# Tuning a minibinder against HslV

The target is the ATP-dependent protease subunit HslV from Bartonella henselae.

Target sequence: MAEHKPDIMYGTTIITVRKGGKVVMAGDGQVSLGQTIMKGNARKVRRLGKSGAVIAGFAGATADAFTLLERLETKLEQYPDQLMRACVELAKDWRTDRYLRRLEAMMLVADKKITLALTGLGDVLEPEDGIMAIGSGGNFALSAARALIDMDLDAETIARKAMNIAAKICVYTNDHFTIETLDAELSSLEKAI

Starting binder sequence: GSEEAARRRRLYEFLLRNLFGISEGETNYDSEPRFRLYIPDGRVLDATAAEIVAYWRRALLGE

The two are predicted to dock like this:
Amino acid sequence: MAEHKPDIMYGTTIITVRKGGKVVMAGDGQVSLGQTIMKGNARKVRRLGKSGAVIAGFAGATADAFTLLERLETKLEQYPDQLMRACVELAKDWRTDRYLRRLEAMMLVADKKITLALTGLGDVLEPEDGIMAIGSGGNFALSAARALIDMDLDAETIARKAMNIAAKICVYTNDHFTIETLDAELSSLEKAI
Amino acid sequence: GSEEAARRRRLYEFLLRNLFGISEGETNYDSEPRFRLYIPDGRVLDATAAEIVAYWRRALLGE
Repeated sequence: MAEHKPDIMYGTTIITVRKGGKVVMAGDGQVSLGQTIMKGNARKVRRLGKSGAVIAGFAGATADAFTLLERLETKLEQYPDQLMRACVELAKDWRTDRYLRRLEAMMLVADKKITLALTGLGDVLEPEDGIMAIGSGGNFALSAARALIDMDLDAETIARKAMNIAAKICVYTNDHFTIETLDAELSSLEKAI
Repeated sequence: GSEEAARRRRLYEFLLRNLFGISEGETNYDSEPRFRLYIPDGRVLDATAAEIVAYWRRALLGE
């Protein structure tokens, strides 16, 4: 029944692409309340950690993102250079904390080695390949990036092209992107080429 | 049937939309990519999208 929630904040597309010694995370700028665009220049992707060595992107309410971002920074300080451990510990807190557990949010996180998605359920997801996307337009961006990944294009070009396609399809995705790039380790497959 | 059950269903629907771009009941999500799934009880699984959705149904909705 519950067609009760027409005024839900929507409008996040975030993609991360790991290729060729780079990891790139790109997010759009749109925040929607129902069918109304509320903001066009939201910054959904941020650098975190000492020397900006971690990139994080959020799907969910802006105030919730700040809270989770602060918690992630604390974990990164506790577990230097251990992104997986920091994220597992954050996910545990997220699942059990009275206020955090109510949040409808997802977080993408990447460093030079790994890419992860975190949820309020306490699980952590690591993609088998170097591409992951979240948000209302994420599947469109993901599909585009997968078609492009084997072409002679760098990670940032792939991410931008994928986000542009998502923006043309998803009514909740605009083309005002925030993009962050880190140097990344080559995969075993990339080293063999 | 409580506030908690409603919260769990909203989270489940949020996860489907935001990670896999689907609504509840859709079945076109069992292809690539595969994921390594780190579960709170300490298990680590290699899983498809369909297997992750099945895990979320059990964890949030009780099946």

All complexes here are computed models, and every binding outcome is a prediction, not a measurement.

## Round 1: E3Q+N18T+Y38H

With E3Q+N18T+Y38H, predicted binding is essentially unchanged, so the starting design remains the parent sequence. On the binder's first strand, His38 keeps the tyrosine's packing against target Met84 and Val124 but loses its hydrogen bond to Glu126. In the first helix, Gln3 gives up a salt bridge to target Arg102, while Thr18 preserves the backbone hydrogen bond to target Gly135. Neither lost polar contact appears essential.

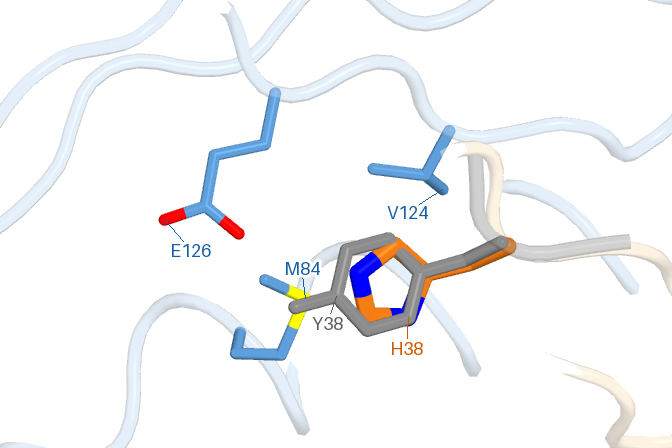
Y38H beside target Met84, Val124 and Glu126, with the old side chain gray, the new one orange and target residues blue. Only one of the repeated predictions is pictured each time, with dashes for its possible hydrogen bonds; the discussion ignores those that don't recur across predictions.

## Round 2: E3D+E4D

E3D+E4D ranks about level with the parent sequence and is not kept. Both replacements shorten acidic side chains near the start of the binder's first helix. Asp4 still pairs with target Arg101, whereas Asp3 loses the salt bridge to target Arg102, which again looks dispensable.

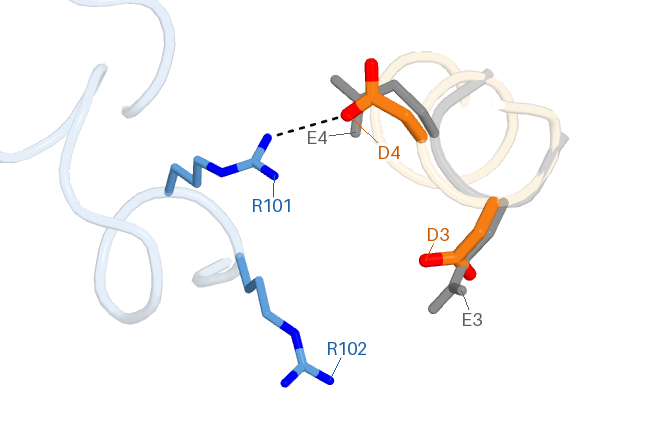
E3D and E4D with target Arg101 and Arg102.

## Round 3: Y38E+Y55H

The Y38E+Y55H variant is predicted to bind more weakly, and the parent sequence stands. Binder Glu38 retains the backbone hydrogen bond to target Val124, but its packing shifts from Met84 and Val124 to Val88. In the binder's second helix, His55 hydrogen-bonds to target Asp123 and loses the tyrosine's contact with Leu121. Reduced hydrophobic coverage is a plausible cause, although either replacement could be responsible.

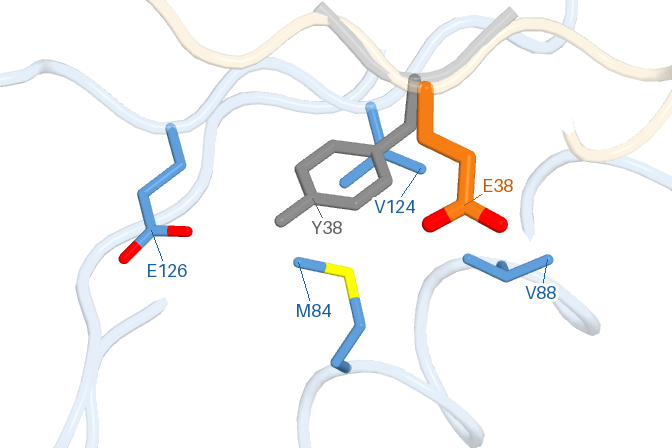
Y38E with target Met84, Val88, Val124 and Glu126.

## Round 4: E3D+L19M+Y55R

E3D+L19M+Y55R improves predicted binding and becomes the parent sequence. Where binder Leu19 touched only target Met106, the longer methionine also reaches Leu125 and Ile134. Binder Arg55 trades the tyrosine's packing for a salt bridge with target Asp123, and binder Asp3 makes no lasting contact. The gain could come from fuller hydrophobic packing, the new charge pair, or both.

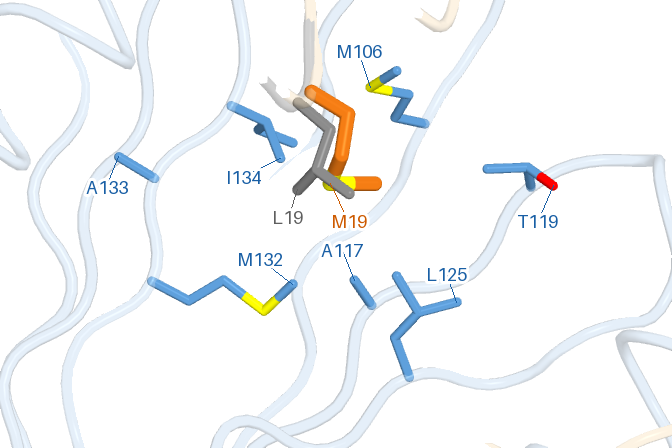
L19M among target residues including Met106, Leu125 and Ile134.

## Round 5: M19L+Y38I

Predicted binding is weaker with M19L+Y38I, so neither replacement is kept. Binder Leu19 withdraws to target Met106 alone. Binder Ile38 still lies against target Met84 and Val124 but cannot hydrogen-bond to Glu126 through its side chain. Histidine lost that bond without apparent cost, so a flat ring may suit this site better than a branched chain, though the change at position 19 confounds the comparison.

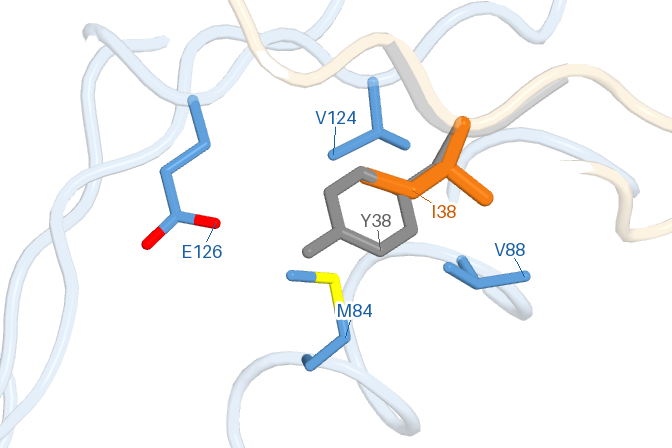
Y38I with target Met84, Val88, Val124 and Glu126.

## Round 6: L11E+E32W+R34S

L11E+E32W+R34S ranks slightly lower and is set aside. Binder Glu11 exchanges packing against target Glu104 for a salt bridge to Arg101. From a binder loop, Trp32 makes new contacts with target Asn139 and Leu142, while binder Ser34 keeps its backbone pairing with target Glu128 and adds contact there. These changes look mostly favorable and do not explain the small decline.

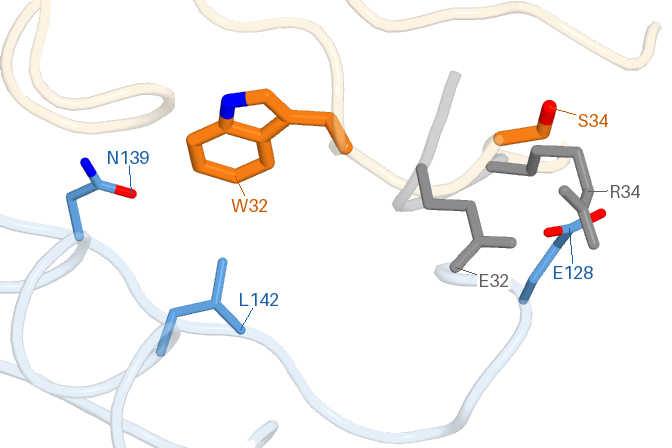
R34S and E32W with target Glu128, Asn139 and Leu142.

## Round 7: M19F+I39K

M19F+I39K leaves predicted binding about the same, and the parent sequence is retained. Binder Phe19 adds target Ala117 and Met132 to the methionine's contacts. Binder Lys39 finds no stable partner, where isoleucine only grazed target Asp123. Meanwhile, binder Phe35 loses target Leu125 and binder Leu37 loses target Asp123, so the larger ring may simply redistribute the packing.

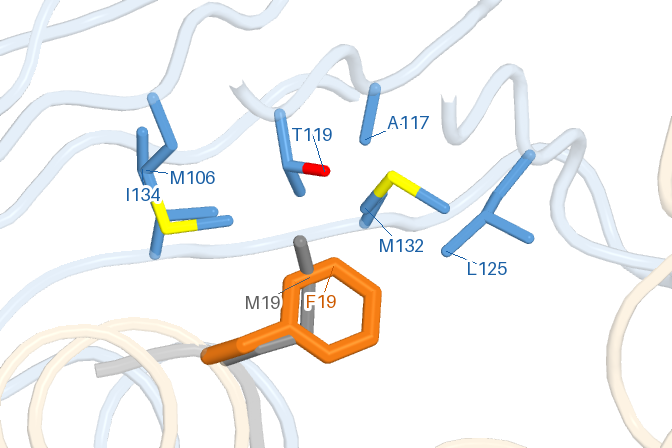
M19F among target Met106, Ala117, Thr119, Leu125, Met132 and Ile134.

## Round 8: R7Q+R36K+L37N

For R7Q+R36K+L37N, the ranking hardly moves, and nothing is carried forward. Binder Gln7 stays against target Arg102 without the arginine's like charge. Binder Lys36 keeps the main-chain hydrogen bond to target Glu126, and binder Asn37 touches target Leu125 but no longer Asp123. The salt bridge from binder Arg55 also disappears, suggesting that it is either not decisive or compensated here.

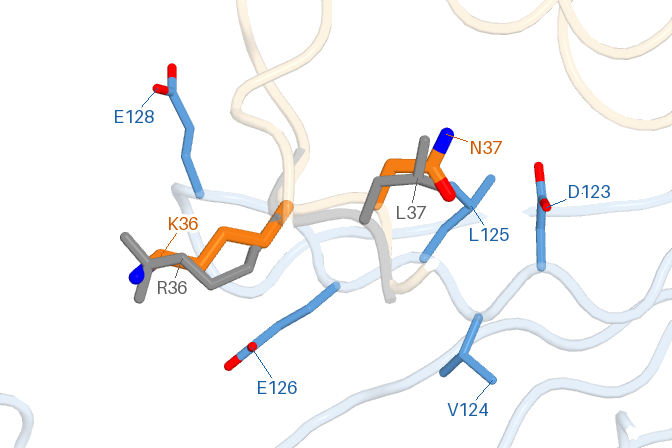
L37N and R36K alongside target Asp123, Val124, Leu125, Glu126 and Glu128.

## Round 9: L11K+F35R+L60Y

L11K+F35R+L60Y reduces predicted binding and is dropped. Binder Lys11 hydrogen-bonds to the target backbone at Leu103 and Thr119, and binder Tyr60 keeps the leucine's contact with target Leu121. Binder Arg35 lies against target Leu125 and Met132, as phenylalanine did. Placing a charge on that hydrophobic surface probably carries a desolvation cost, but this round does not isolate it.

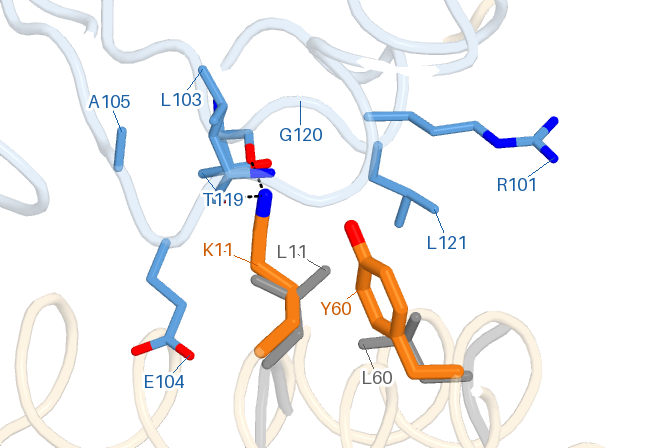
L11K and L60Y with target residues including Leu103, Thr119 and Leu121.

## Round 10: M19L+P33R

The M19L+P33R design is predicted to bind more tightly and takes over as the parent sequence. In the loop before the binder's first strand, Pro33 had no persistent contact. Arg33 hydrogen-bonds to the backbone of target Ile131 and rests against Leu142, despite the nearby positive charge of target Arg146. Binder Leu19 gives up target Leu125 and Ile134, so the arginine's reach is the likelier source of the gain, although it is not tested alone.

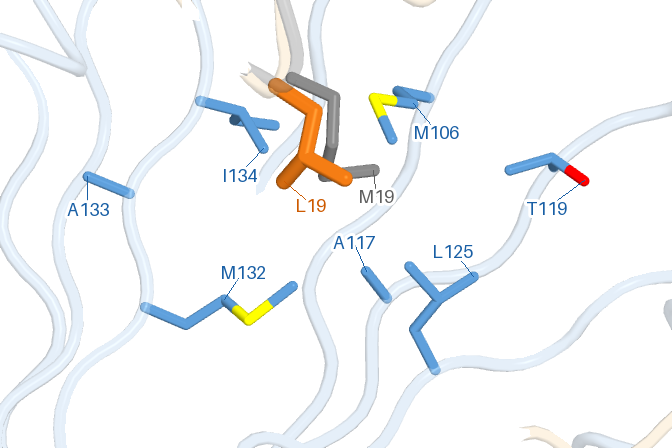
M19L among target residues including Met106, Leu125 and Ile134.

## Round 11: L15M+V53I

Predicted binding is effectively unchanged by L15M+V53I, so the parent sequence stays. In the binder's first helix, Met15 keeps the leucine's contacts with target Thr119 and Leu121 and adds Met106. Binder position 53 has no consistent target contact as either valine or isoleucine. The extra packing brings no clear benefit in this combination.

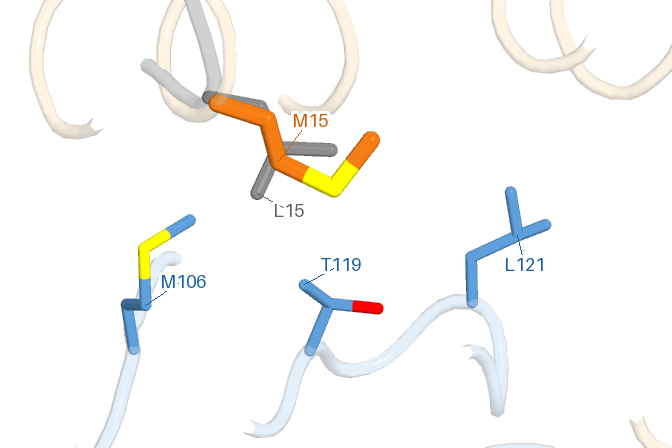
L15M with target Met106, Thr119 and Leu121.

## Round 12: D3E+L15M

D3E+L15M ranks alongside the parent sequence and is not adopted. Binder Met15 again extends to target Met106. Binder Asp3 only brushed target Arg102, and restoring glutamate does not restore the original salt bridge, consistent with position 3 contributing little.

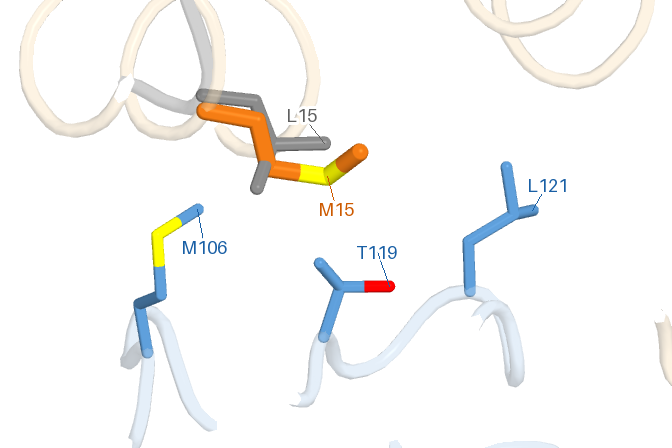
L15M beside target Met106, Thr119 and Leu121.

## Round 13: L15M+L45Y

With L15M+L45Y, predicted binding is slightly stronger, and both replacements enter the parent sequence. Binder Met15 makes the same added contact with target Met106, while position 45, on the binder's second strand, engages the target neither before nor after. Because L15M gave no clear gain in two other pairings, Tyr45 may help indirectly, but the contacts do not account for the difference.

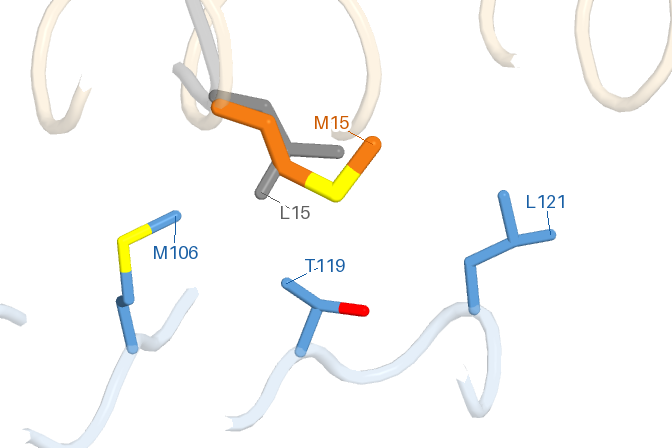
L15M and target residues Met106, Thr119 and Leu121.

## Round 14: D30M+P40V

D30M+P40V is predicted to bind far more weakly and is discarded. Both positions lie in binder loops. Met30 loses the aspartate's salt bridge to target Arg146, while Val40 keeps the proline's contacts with target Arg95 and Gly122 and adds Ala91 and Lys92. The large drop may reflect the missing charge pair, the loss of proline's backbone constraint just after the first strand, or both.

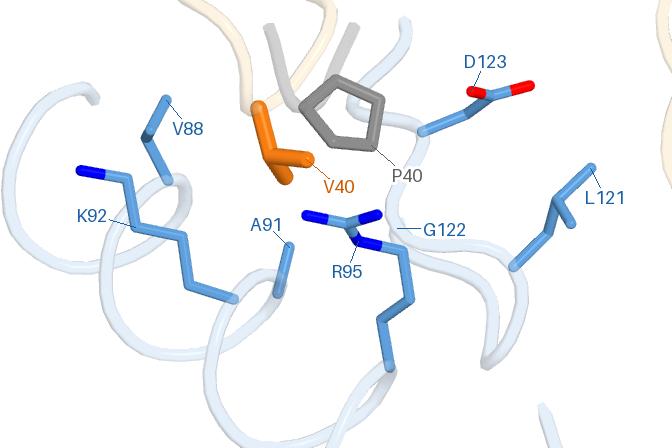
P40V with target residues including Ala91, Lys92, Arg95 and Gly122.

## Round 15: E4D+I52V+W56F

E4D+I52V+W56F ranks slightly lower, leaving the parent sequence in place. Binder Asp4 loses the salt bridge to target Arg101, which it kept in round 2, and binder Val52 still touches target Leu125. Binder Phe56 retains target Leu121 but loses Leu125 and, lacking the indole NH, the hydrogen bond to Asp123. Any of these smaller side chains could contribute to the modest loss.

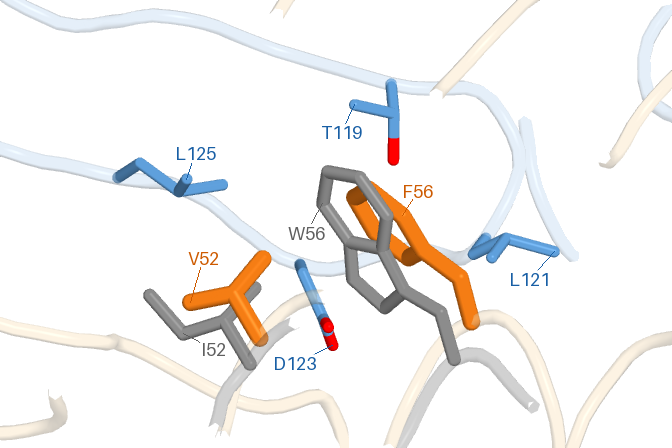
W56F and I52V with target Thr119, Leu121, Asp123 and Leu125.

## The final design

The best design is that of round 13, which differs from the start by E3D+L15M+P33R+L45Y+Y55R. It ranks far higher than the starting binder, and its interface is modelled with confidence.

Final binder sequence: GSDEAARRRRLYEFMLRNLFGISEGETNYDSERRFRLYIPDGRVYDATAAEIVARWRRALLGE

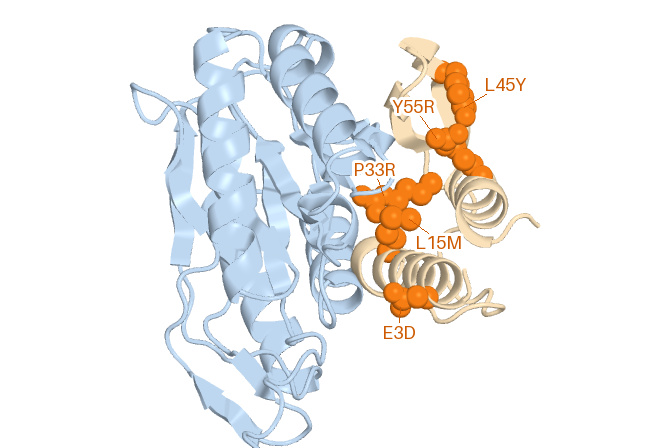
The final complex, with the target pale blue, the binder pale orange and side chains that differ from the start as orange spheres.

## What HslV wants from a binder

The predictions favor a binder strand whose backbone at positions 34, 36 and 38 pairs with target Glu128, Glu126 and Val124. Its side chains appear best as an aromatic ring at 38, against target Met84 and Val124, and a hydrophobe at 35, over target Leu125 and Met132.

Around this strand, the favored models cover target Met106, Leu121 and Leu125 with nonpolar helix residues at binder positions 14, 15, 19, 52, 56 and 60. Position 19 accepts leucine, methionine or phenylalanine, and more contact there does not reliably mean a higher rank.

At the edges, the best model has binder Arg33 reaching the backbone of target Ile131, binder Asp30 paired with target Arg146, and binder Arg55 and Trp56 engaging target Asp123. Binder position 3 seems to matter little.

The predictions argue against a charge at 35, glutamate or isoleucine at 38, and above all replacing Asp30 and Pro40 together. Since every round combines replacements, these single-position preferences remain inferences.